Scientist: The target is the RNA methyltransferase PUA domain-containing protein from Akkermansia muciniphila.

Target sequence: MARFFLPPSEWAAPAWELRGDEAHHAAKVLRLQQGDSCIVFDGCGRAVHAVVAEPPRSSGVLLVPGEECPPSPPWPI

Starting antibody Fv, numbered sequentially along each chain: VH: QVQLQQPGAELVKPGASVKVSCKASGYTSKYYVMHWVKQRPGQGLEWIGRIQALFGFTNYNQKFKGKATLTVDNSSSTAYMQLSSLTSEDSAVYYCAMQGSKYGSLLSYWGQGTTLTVSS VL: DIVMTQSQKFMSTSVGDRVSVTCKASQNINNYLAWYQQKPGQSPKALIYSASNRYSGVPDRFTGSGSGTDFTLTISNVQSEDLAEYFCQQGYTFRYTFGGGTKLEIK

Predicted starting complex, target first:
């Protein structure tokens, strides 16, 4: 399953957009389609499943986040 | 102008279930999340869960798993929260609140609240 | 879950004063913090999003500040209609949490 990075600042919105190299990779290299699933991670230990919401474009790929992947413990002991 | 309409009051018996509606009007994007919030008399706000309107994805406060079930009917622009196995602890005001596409994690629009009374 | 603490449960002030409501997160939430105002008998209303941005129609006497774990809502030139309870809320995770609230009385 494809994995994409979005920085934590993008995670607040109801819908997310891959841009730049991530959008090109999703649209042109992997050829994702509307309804395809992927994983989005924030580089800080969070990851969620996401679905391609609209037909991908080279300028951007719109995602809707779904269920979270199982989290790490909230704080190491 | 976005409005969230909820029934004003529900009176139910212990052990029963209730389904609270939240009808959205005036919002034009399909990319919103409906949140539900509990407030007991004189108490603060307690987050119950959220439902993503487009695909129906849900996240719940652990405390409300098994108690609350969130659904959405996009054809009528109506979100629902079902509460099951009602007890007096469920007597509260319940708000629906919409997270739109523009203001990050903000709950921009709030319903007027539904006052649920659980009594025998 | 992320705990949001508003250590001031009650505050009393006078018209024209400046008052600050504090909110502390149990972990770093960056700027994913909102403030809400709830007047007696009413639904909550949005005031501040992303820690420091005023929501549409909110008077500029309401200002939000802070990031990370420590956040402040400041009300300058307090008005009689500011009698309300104020709640902070984190949106860093999908599982939102609210602070316990701060009730502001106007003398």
């Amino acid at each position: 399953m494809a994995r994409f990075f979005l920085p934590p600042s993008e995670w607040a919105a109801p819908a997310w957009e891959l841009r730049g190299d991530e959008a090109h990779h999703a649209a042109k290299v992997l050829r994702l389609q509307q309804g395809d699933s992927c994983i989005v991670f924030d580089g800080c230990g969070r990851a969620v499943h996401a679905v391609v919401a609209e037909p991908p474009r080279s300028s951007g790929v719109l995602l809707v986040p779904g269920e979270e992947c199982p989290p790490s413990p909230p704080w190491p002991i | 102008q976005v409005q969230l309409q909820q029934p004003g009051a529900e009176l139910v018996k212990p052990g029963a279930s209730v389904k609270v509606s939240c009808k959205a009007s005036g919002y034009t994007s399909k990319y919103y999340v409906m949140h539900w919030v509990k407030q007991r008399p004189g108490q603060g706000l307690e987050w119950i869960g959220r439902i993503q309107a487009l695909f129906g994805f849900t996240n719940y406060n652990q405390k409300f798993k098994g108690k609350a079930t969130l659904t959405v009917d996009n054809s009528s622009s109506t979100a629902y929260m079902q509460l099951s196995s009602l007890t007096s602890e469920d007597s509260a005001v319940y708000y629906c609140a919409m997270q739109g596409s523009k203001y990050g994690s903000l709950l921009s629009y709030w319903g007027q609240g539904t006052t649920l009374t659980v009594s025998s | 879950d992320i705990v949001m603490t508003q250590s001031q449960k009650f505050m009393s002030t006078s018209v024209g004063d400046r008052v600050s409501v504090t909110c502390k997160a149990s972990q770093n939430i960056n700027n994913y913090l909102a403030w809400y105002q709830q007047k007696p008998g009413q639904s909550p209303k949005a005031l501040i999003y992303s820690a420091s941005n005023r929501y549409s129609g909110v008077p500029d006497r309401f200002t939000g500040s802070g990031s990370g774990t420590d956040f402040t809502l400041t009300i300058s030139n307090v008005q009689s209609e500011d009698l309300a309870e104020y709640f902070c809320q984190q949106g860093y995770t999908f599982r939102y949490t609210f602070g316990g609230g701060t009730k502001l009385e106007i003398k």

Colleague: Every structure and binding effect we discuss is predicted by a model, not measured in a laboratory.

Scientist: For the first round, is VH p.Asn59Met a gain, a loss or neutral for binding?

Colleague: Neutral, by prediction. In CDR-H2, Asn59 only grazes target Glu68, and methionine only grazes target Gly66 and Glu67, suggesting a peripheral position. Elsewhere, VH Leu54 gains packing against target Ala53, while VH Gln99 and VL Tyr32 lose theirs against target Pro14 and Ser9, respectively. The starting design remains the incumbent.

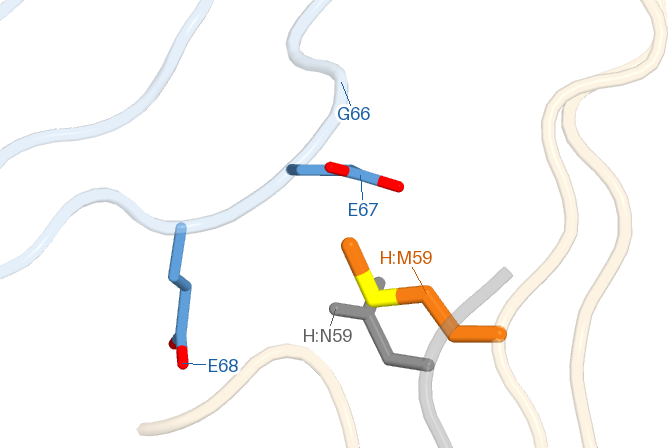
VH p.Asn59Met beside target Gly66, Glu67 and Glu68, with the old side chain gray, the new one orange and target residues blue. Only one of the repeated predictions is pictured each time, with dashes for its possible hydrogen bonds; the text follows the consensus of the predictions, so the two can differ.

Scientist: Suppose I'm considering ordering VH p.Tyr31Asn. Does it bind better or worse than the incumbent?

Colleague: Far worse; predicted binding drops sharply. Tyr31, in CDR-H1, rests against target Ala15, Ala53, Leu62 and Val64 and hydrogen-bonds to target Glu54. The variant has no reliable pose, so its contacts are unknown. Small, polar asparagine probably cannot cover that hydrophobic patch.

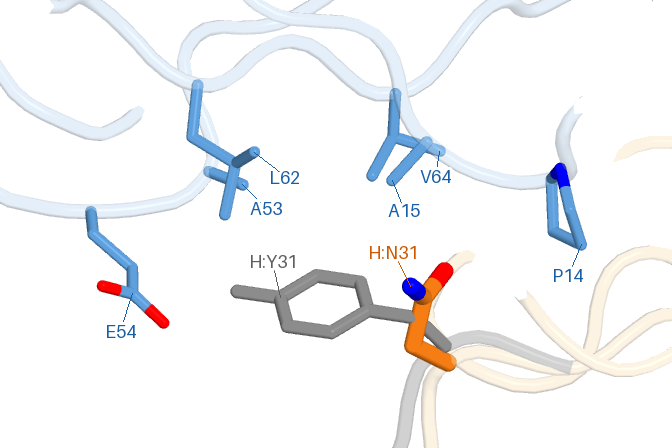
VH p.Tyr31Asn laid onto the earlier design's pose, with target Ala15, Ala53, Glu54, Leu62 and Val64.

Scientist: Does VL p.Phe94Tyr strengthen the hold on the target?

Colleague: No, modelled binding gets much weaker. Phe94, in CDR-L3, nestles against target Trp16, Val48 and Pro65. With tyrosine, the binder cannot be placed confidently. The only addition is a hydroxyl, which may be costly to bury among those nonpolar side chains.

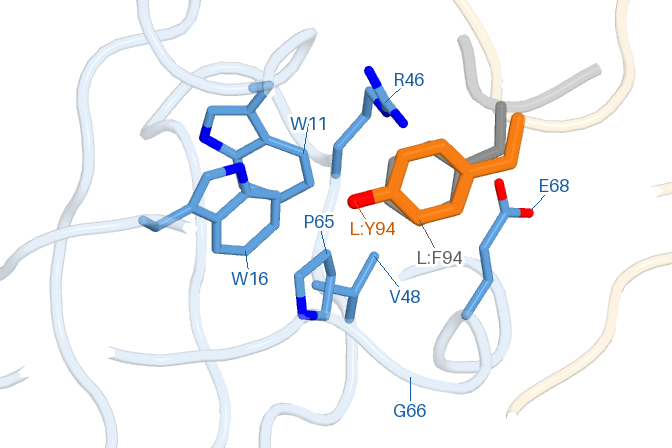
VL p.Phe94Tyr with target residues including Trp16, Val48 and Pro65.

Scientist: Does VH p.Phe57Val reduce affinity?

Colleague: Yes, predicted affinity decreases. Phe57, in CDR-H2, lies across target Val51, Val64, Pro65 and Gly66, whereas the valine variant's placement is uncertain. Valine is still hydrophobic, but presumably lacks the ring's reach and broad face.

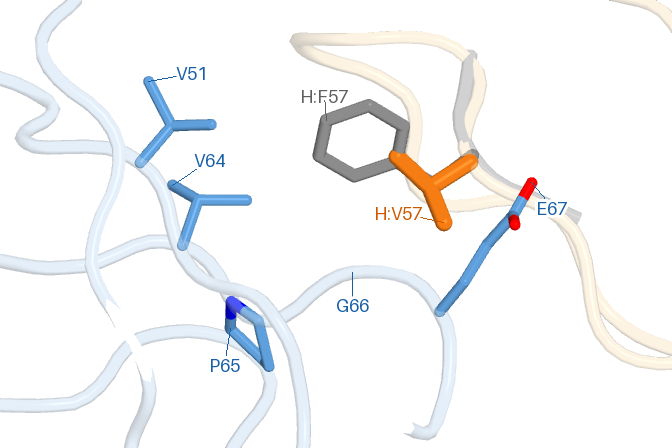
VH p.Phe57Val near target Val51, Val64, Pro65 and Gly66.

Scientist: Is VL p.Phe94Asp a stronger or weaker binder than the incumbent?

Colleague: Much weaker in the prediction, with no dependable pose. A short, charged side chain replaces the ring that meets target Trp16, Val48 and Pro65. Taken with the tyrosine result, this suggests the patch tolerates polar groups poorly.

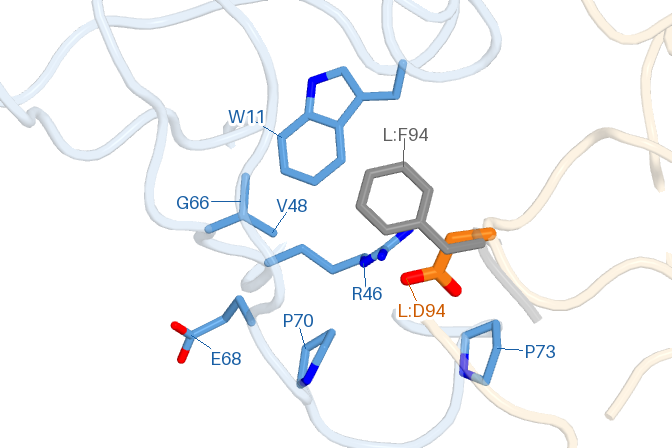
VL p.Phe94Asp with target residues including Trp11, Arg46, Val48 and Glu68.

Scientist: How would you label VH p.Gln52Asp: gain, loss or neutral?

Colleague: A predicted gain. Both residues at this CDR-H2 position pack against target Val64, so their own contacts don't explain it. VH Tyr31 adds packing against target Glu54, hinting at an indirect improvement in fit. Asp52 is carried forward in the new incumbent.

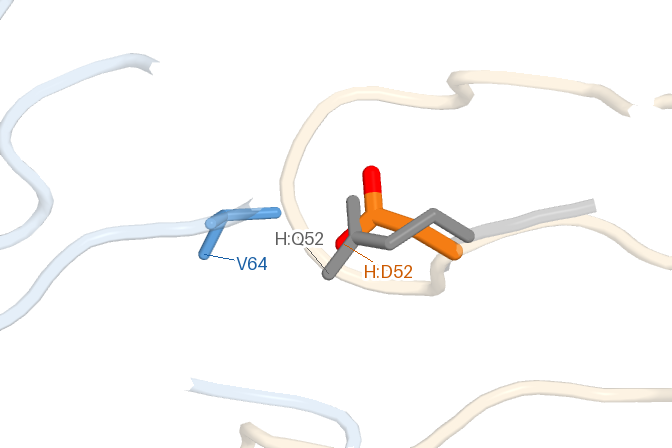
VH p.Gln52Asp beside target Val64.

Scientist: If I order VH p.Gln99Met, should I expect better or worse binding than that incumbent?

Colleague: Worse; computed binding drops. Gln99, in CDR-H3, hydrogen-bonds to the backbone of target Ala12 and leans on target Pro14. Methionine merely brushes both. VL Tyr32 also loses its packing against target Ala12, though VH Leu54 picks up target Val64. Losing the amide's hydrogen bond is a likely cause, and glutamine stays.

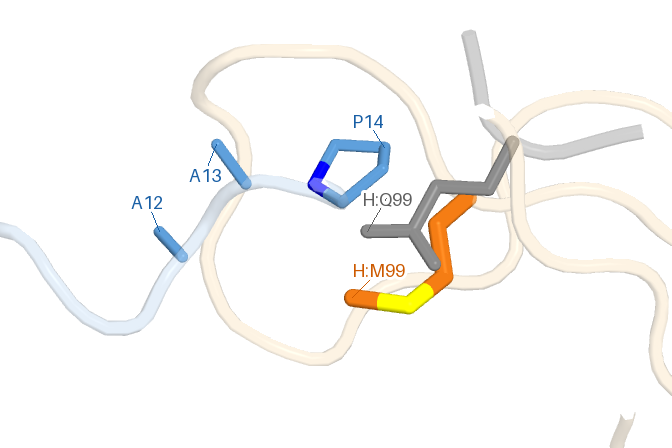
VH p.Gln99Met beside target Ala12, Ala13 and Pro14.

Scientist: Does VH p.Tyr31Trp tighten the binder's grip?

Colleague: No, predicted binding becomes far weaker. In the incumbent, Tyr31 contacts target Ala15, Ala53, Glu54 and Val64, with a hydrogen bond to Glu54. Tryptophan yields no trustworthy pose. Being aromatic is apparently insufficient: the larger ring may not fit, and it lacks tyrosine's hydroxyl.

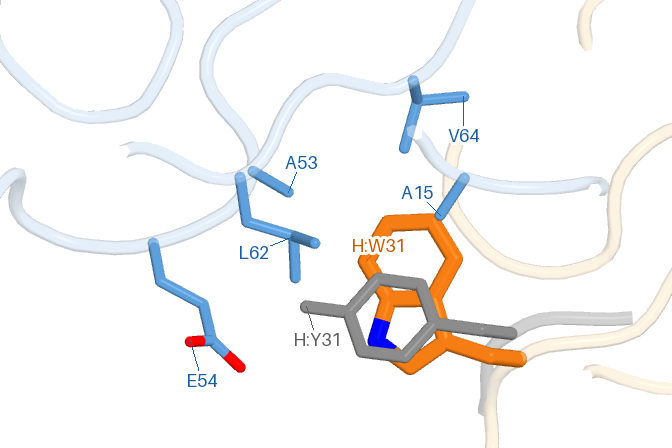
VH p.Tyr31Trp among target Ala15, Ala53, Glu54, Leu62 and Val64.

Scientist: Does VH p.Tyr31Val lower affinity?

Colleague: Yes, modelled affinity falls. Valine packs against target Pro14 and Ala15, giving up tyrosine's contacts with target Ala53, Glu54 and Val64, hydrogen bond included. The salt bridge between VH Lys30 and target Glu54 also disappears. Tyrosine stays, seemingly offering a combination of shape and hydrogen bonding that asparagine, tryptophan and valine cannot match.

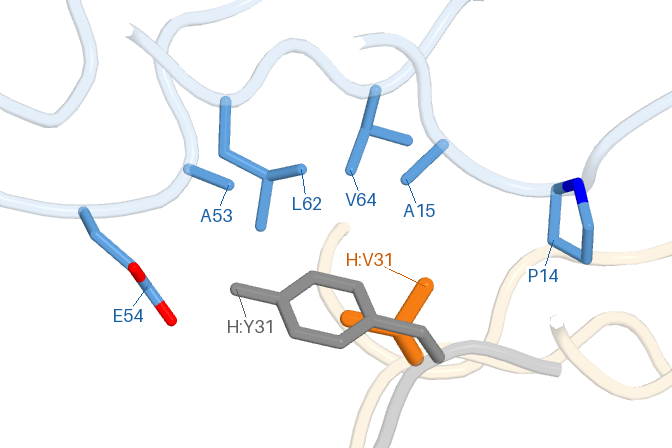
VH p.Tyr31Val near target Pro14, Ala15, Ala53, Glu54 and Val64.

Scientist: Is VH p.Asp52Met stronger or weaker than the incumbent?

Colleague: Far weaker, as computed. Asp52 sits against target Val64, while the methionine variant cannot be positioned reliably. Since glutamine is workable and aspartate better, this site may prefer a polar, ideally short, residue despite its hydrophobic neighbor. Aspartate is kept.

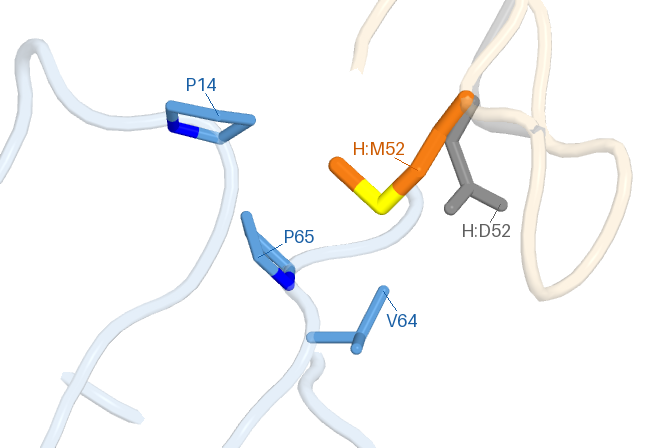
VH p.Asp52Met beside target Pro14, Val64 and Pro65.

Scientist: Gain, loss or neutral for VH p.Ser101Gln?

Colleague: A gain in predicted binding. Ser101, in CDR-H3, hardly reaches target Pro14. Glutamine packs against target Ala15 and hydrogen-bonds to its backbone, so the extra length plausibly brings a polar group within range of the main chain. This substitution joins Asp52 in the incumbent.

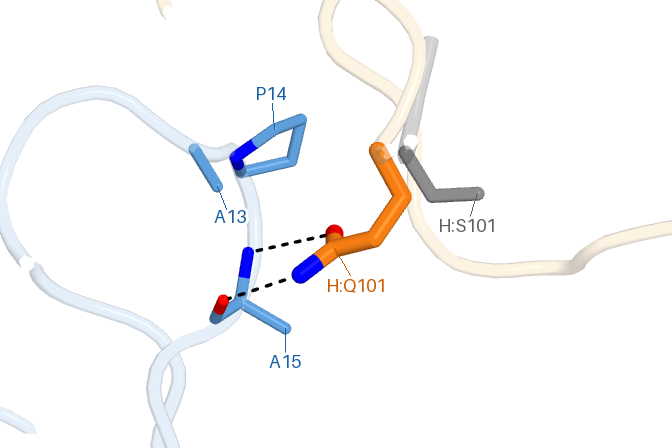
VH p.Ser101Gln beside target Ala13, Pro14 and Ala15.

Scientist: I'm weighing an order for VH p.Gly100Thr. Better or worse binding?

Colleague: Neither; it's predicted to be about the same. Glycine and threonine both just skim target Pro14 from CDR-H3, so the added side chain finds no new partner. The incumbent keeps glycine.

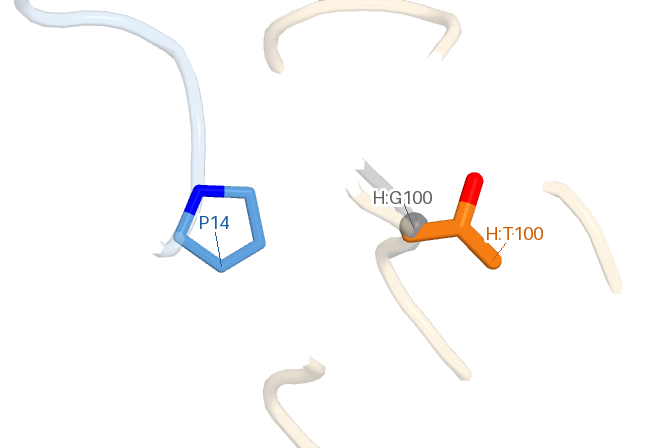
VH p.Gly100Thr beside target Pro14.

Scientist: Does VH p.Phe57Tyr strengthen binding?

Colleague: No, binding is expected to weaken. Tyrosine retains phenylalanine's packing against target Val51, Val64 and Gly66 but loses Pro65. VH Leu54 also loses its packing against target Ala53, while VL Tyr32 gains some against target Ser9. The hydroxyl may nudge the ring out of its preferred position. With valine also unfavorable, phenylalanine stays.

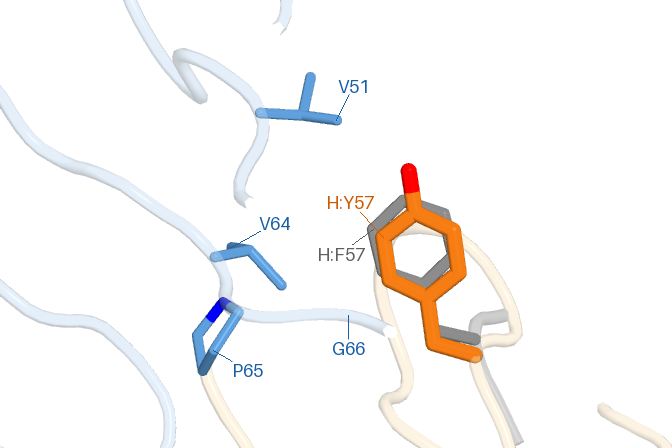
VH p.Phe57Tyr beside target Val51, Val64, Pro65 and Gly66.

Scientist: Does VL p.Tyr32Met reduce affinity?

Colleague: No, predicted affinity increases. Tyr32, in CDR-L1, hydrogen-bonds to the backbone of target Pro8 and Ser9, both in a helix, and touches target Ala12. Methionine simply packs against target Ser9. Those contacts don't explain the gain, though a flexible side chain might settle more easily against the helix. Met32 enters the incumbent.

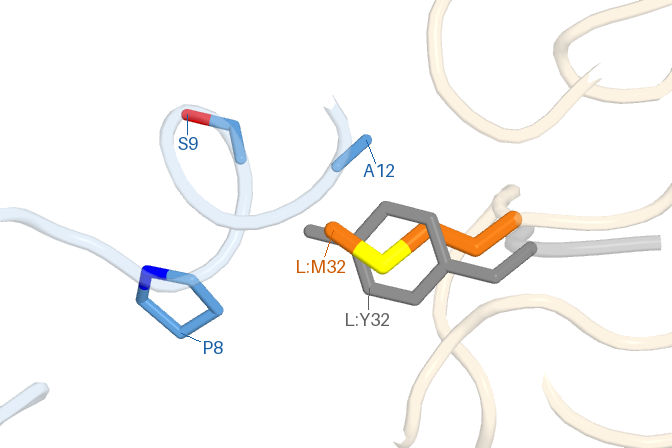
VL p.Tyr32Met beside target Pro8, Ser9 and Ala12.

Scientist: In the next round, is VH p.Asn59Gln a stronger or weaker binder?

Colleague: Neither; it's modelled about on par with the incumbent. Asparagine lightly touches target Gly66, and glutamine lightly touches target Gly66 and Glu68. VL Phe94 gains packing against target Glu68 without evident benefit. As with methionine, the position looks peripheral, and asparagine stays.

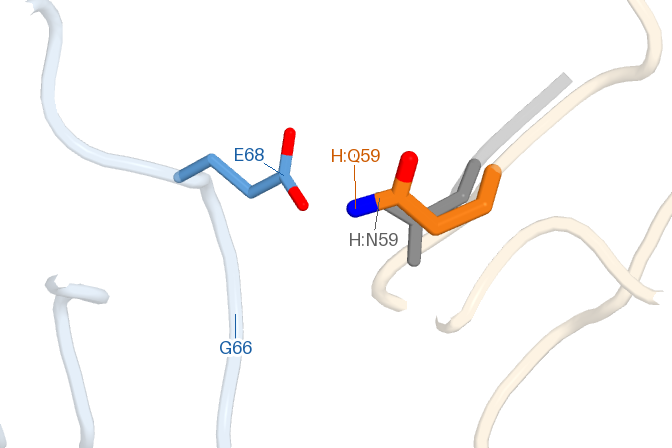
VH p.Asn59Gln beside target Gly66 and Glu68.

Scientist: Which design comes out best overall?

Colleague: The one with VH p.Gln52Asp + VH p.Ser101Gln + VL p.Tyr32Met. It is predicted to bind far better than the starting design, and its interface is modelled with confidence.

Its sequence: VH: QVQLQQPGAELVKPGASVKVSCKASGYTSKYYVMHWVKQRPGQGLEWIGRIDALFGFTNYNQKFKGKATLTVDNSSSTAYMQLSSLTSEDSAVYYCAMQGQKYGSLLSYWGQGTTLTVSS VL: DIVMTQSQKFMSTSVGDRVSVTCKASQNINNMLAWYQQKPGQSPKALIYSASNRYSGVPDRFTGSGSGTDFTLTISNVQSEDLAEYFCQQGYTFRYTFGGGTKLEIK

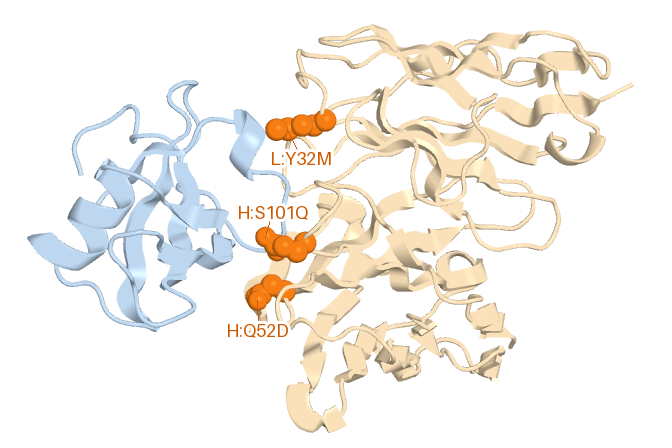
The whole final complex, with the target pale blue, the binder pale orange and the side chains that differ from the start as orange spheres.

Scientist: What does this target want from a binder?

Colleague: The predictions favor closely fitted aromatic rings on its hydrophobic surfaces. VH Tyr31 covers target Ala15, Ala53, Leu62 and Val64 while hydrogen-bonding to target Glu54. VH Phe57 spans target Val51, Val64, Pro65 and Gly66, and VL Phe94 meets target Trp16, Val48 and Pro65.

They also favor glutamines at VH 99 and 101, reaching the target's loop backbone at Ala12 and Ala15, along with a short aspartate at VH 52 and a flexible methionine at VL 32. The VH Lys30 salt bridge to target Glu54, the VL Tyr92 backbone hydrogen bond to target Arg46, and packing by VH Val33, Leu54 and Phe55 complete the modelled interface, though no substitution tests them.

The substitutions tried at VH 59 and 100 make little predicted difference. The predictions argue against shrinking or enlarging VH Tyr31, replacing VH Asp52 or Gln99 with methionine, and either removing the ring or adding a hydroxyl at VH Phe57 or VL Phe94.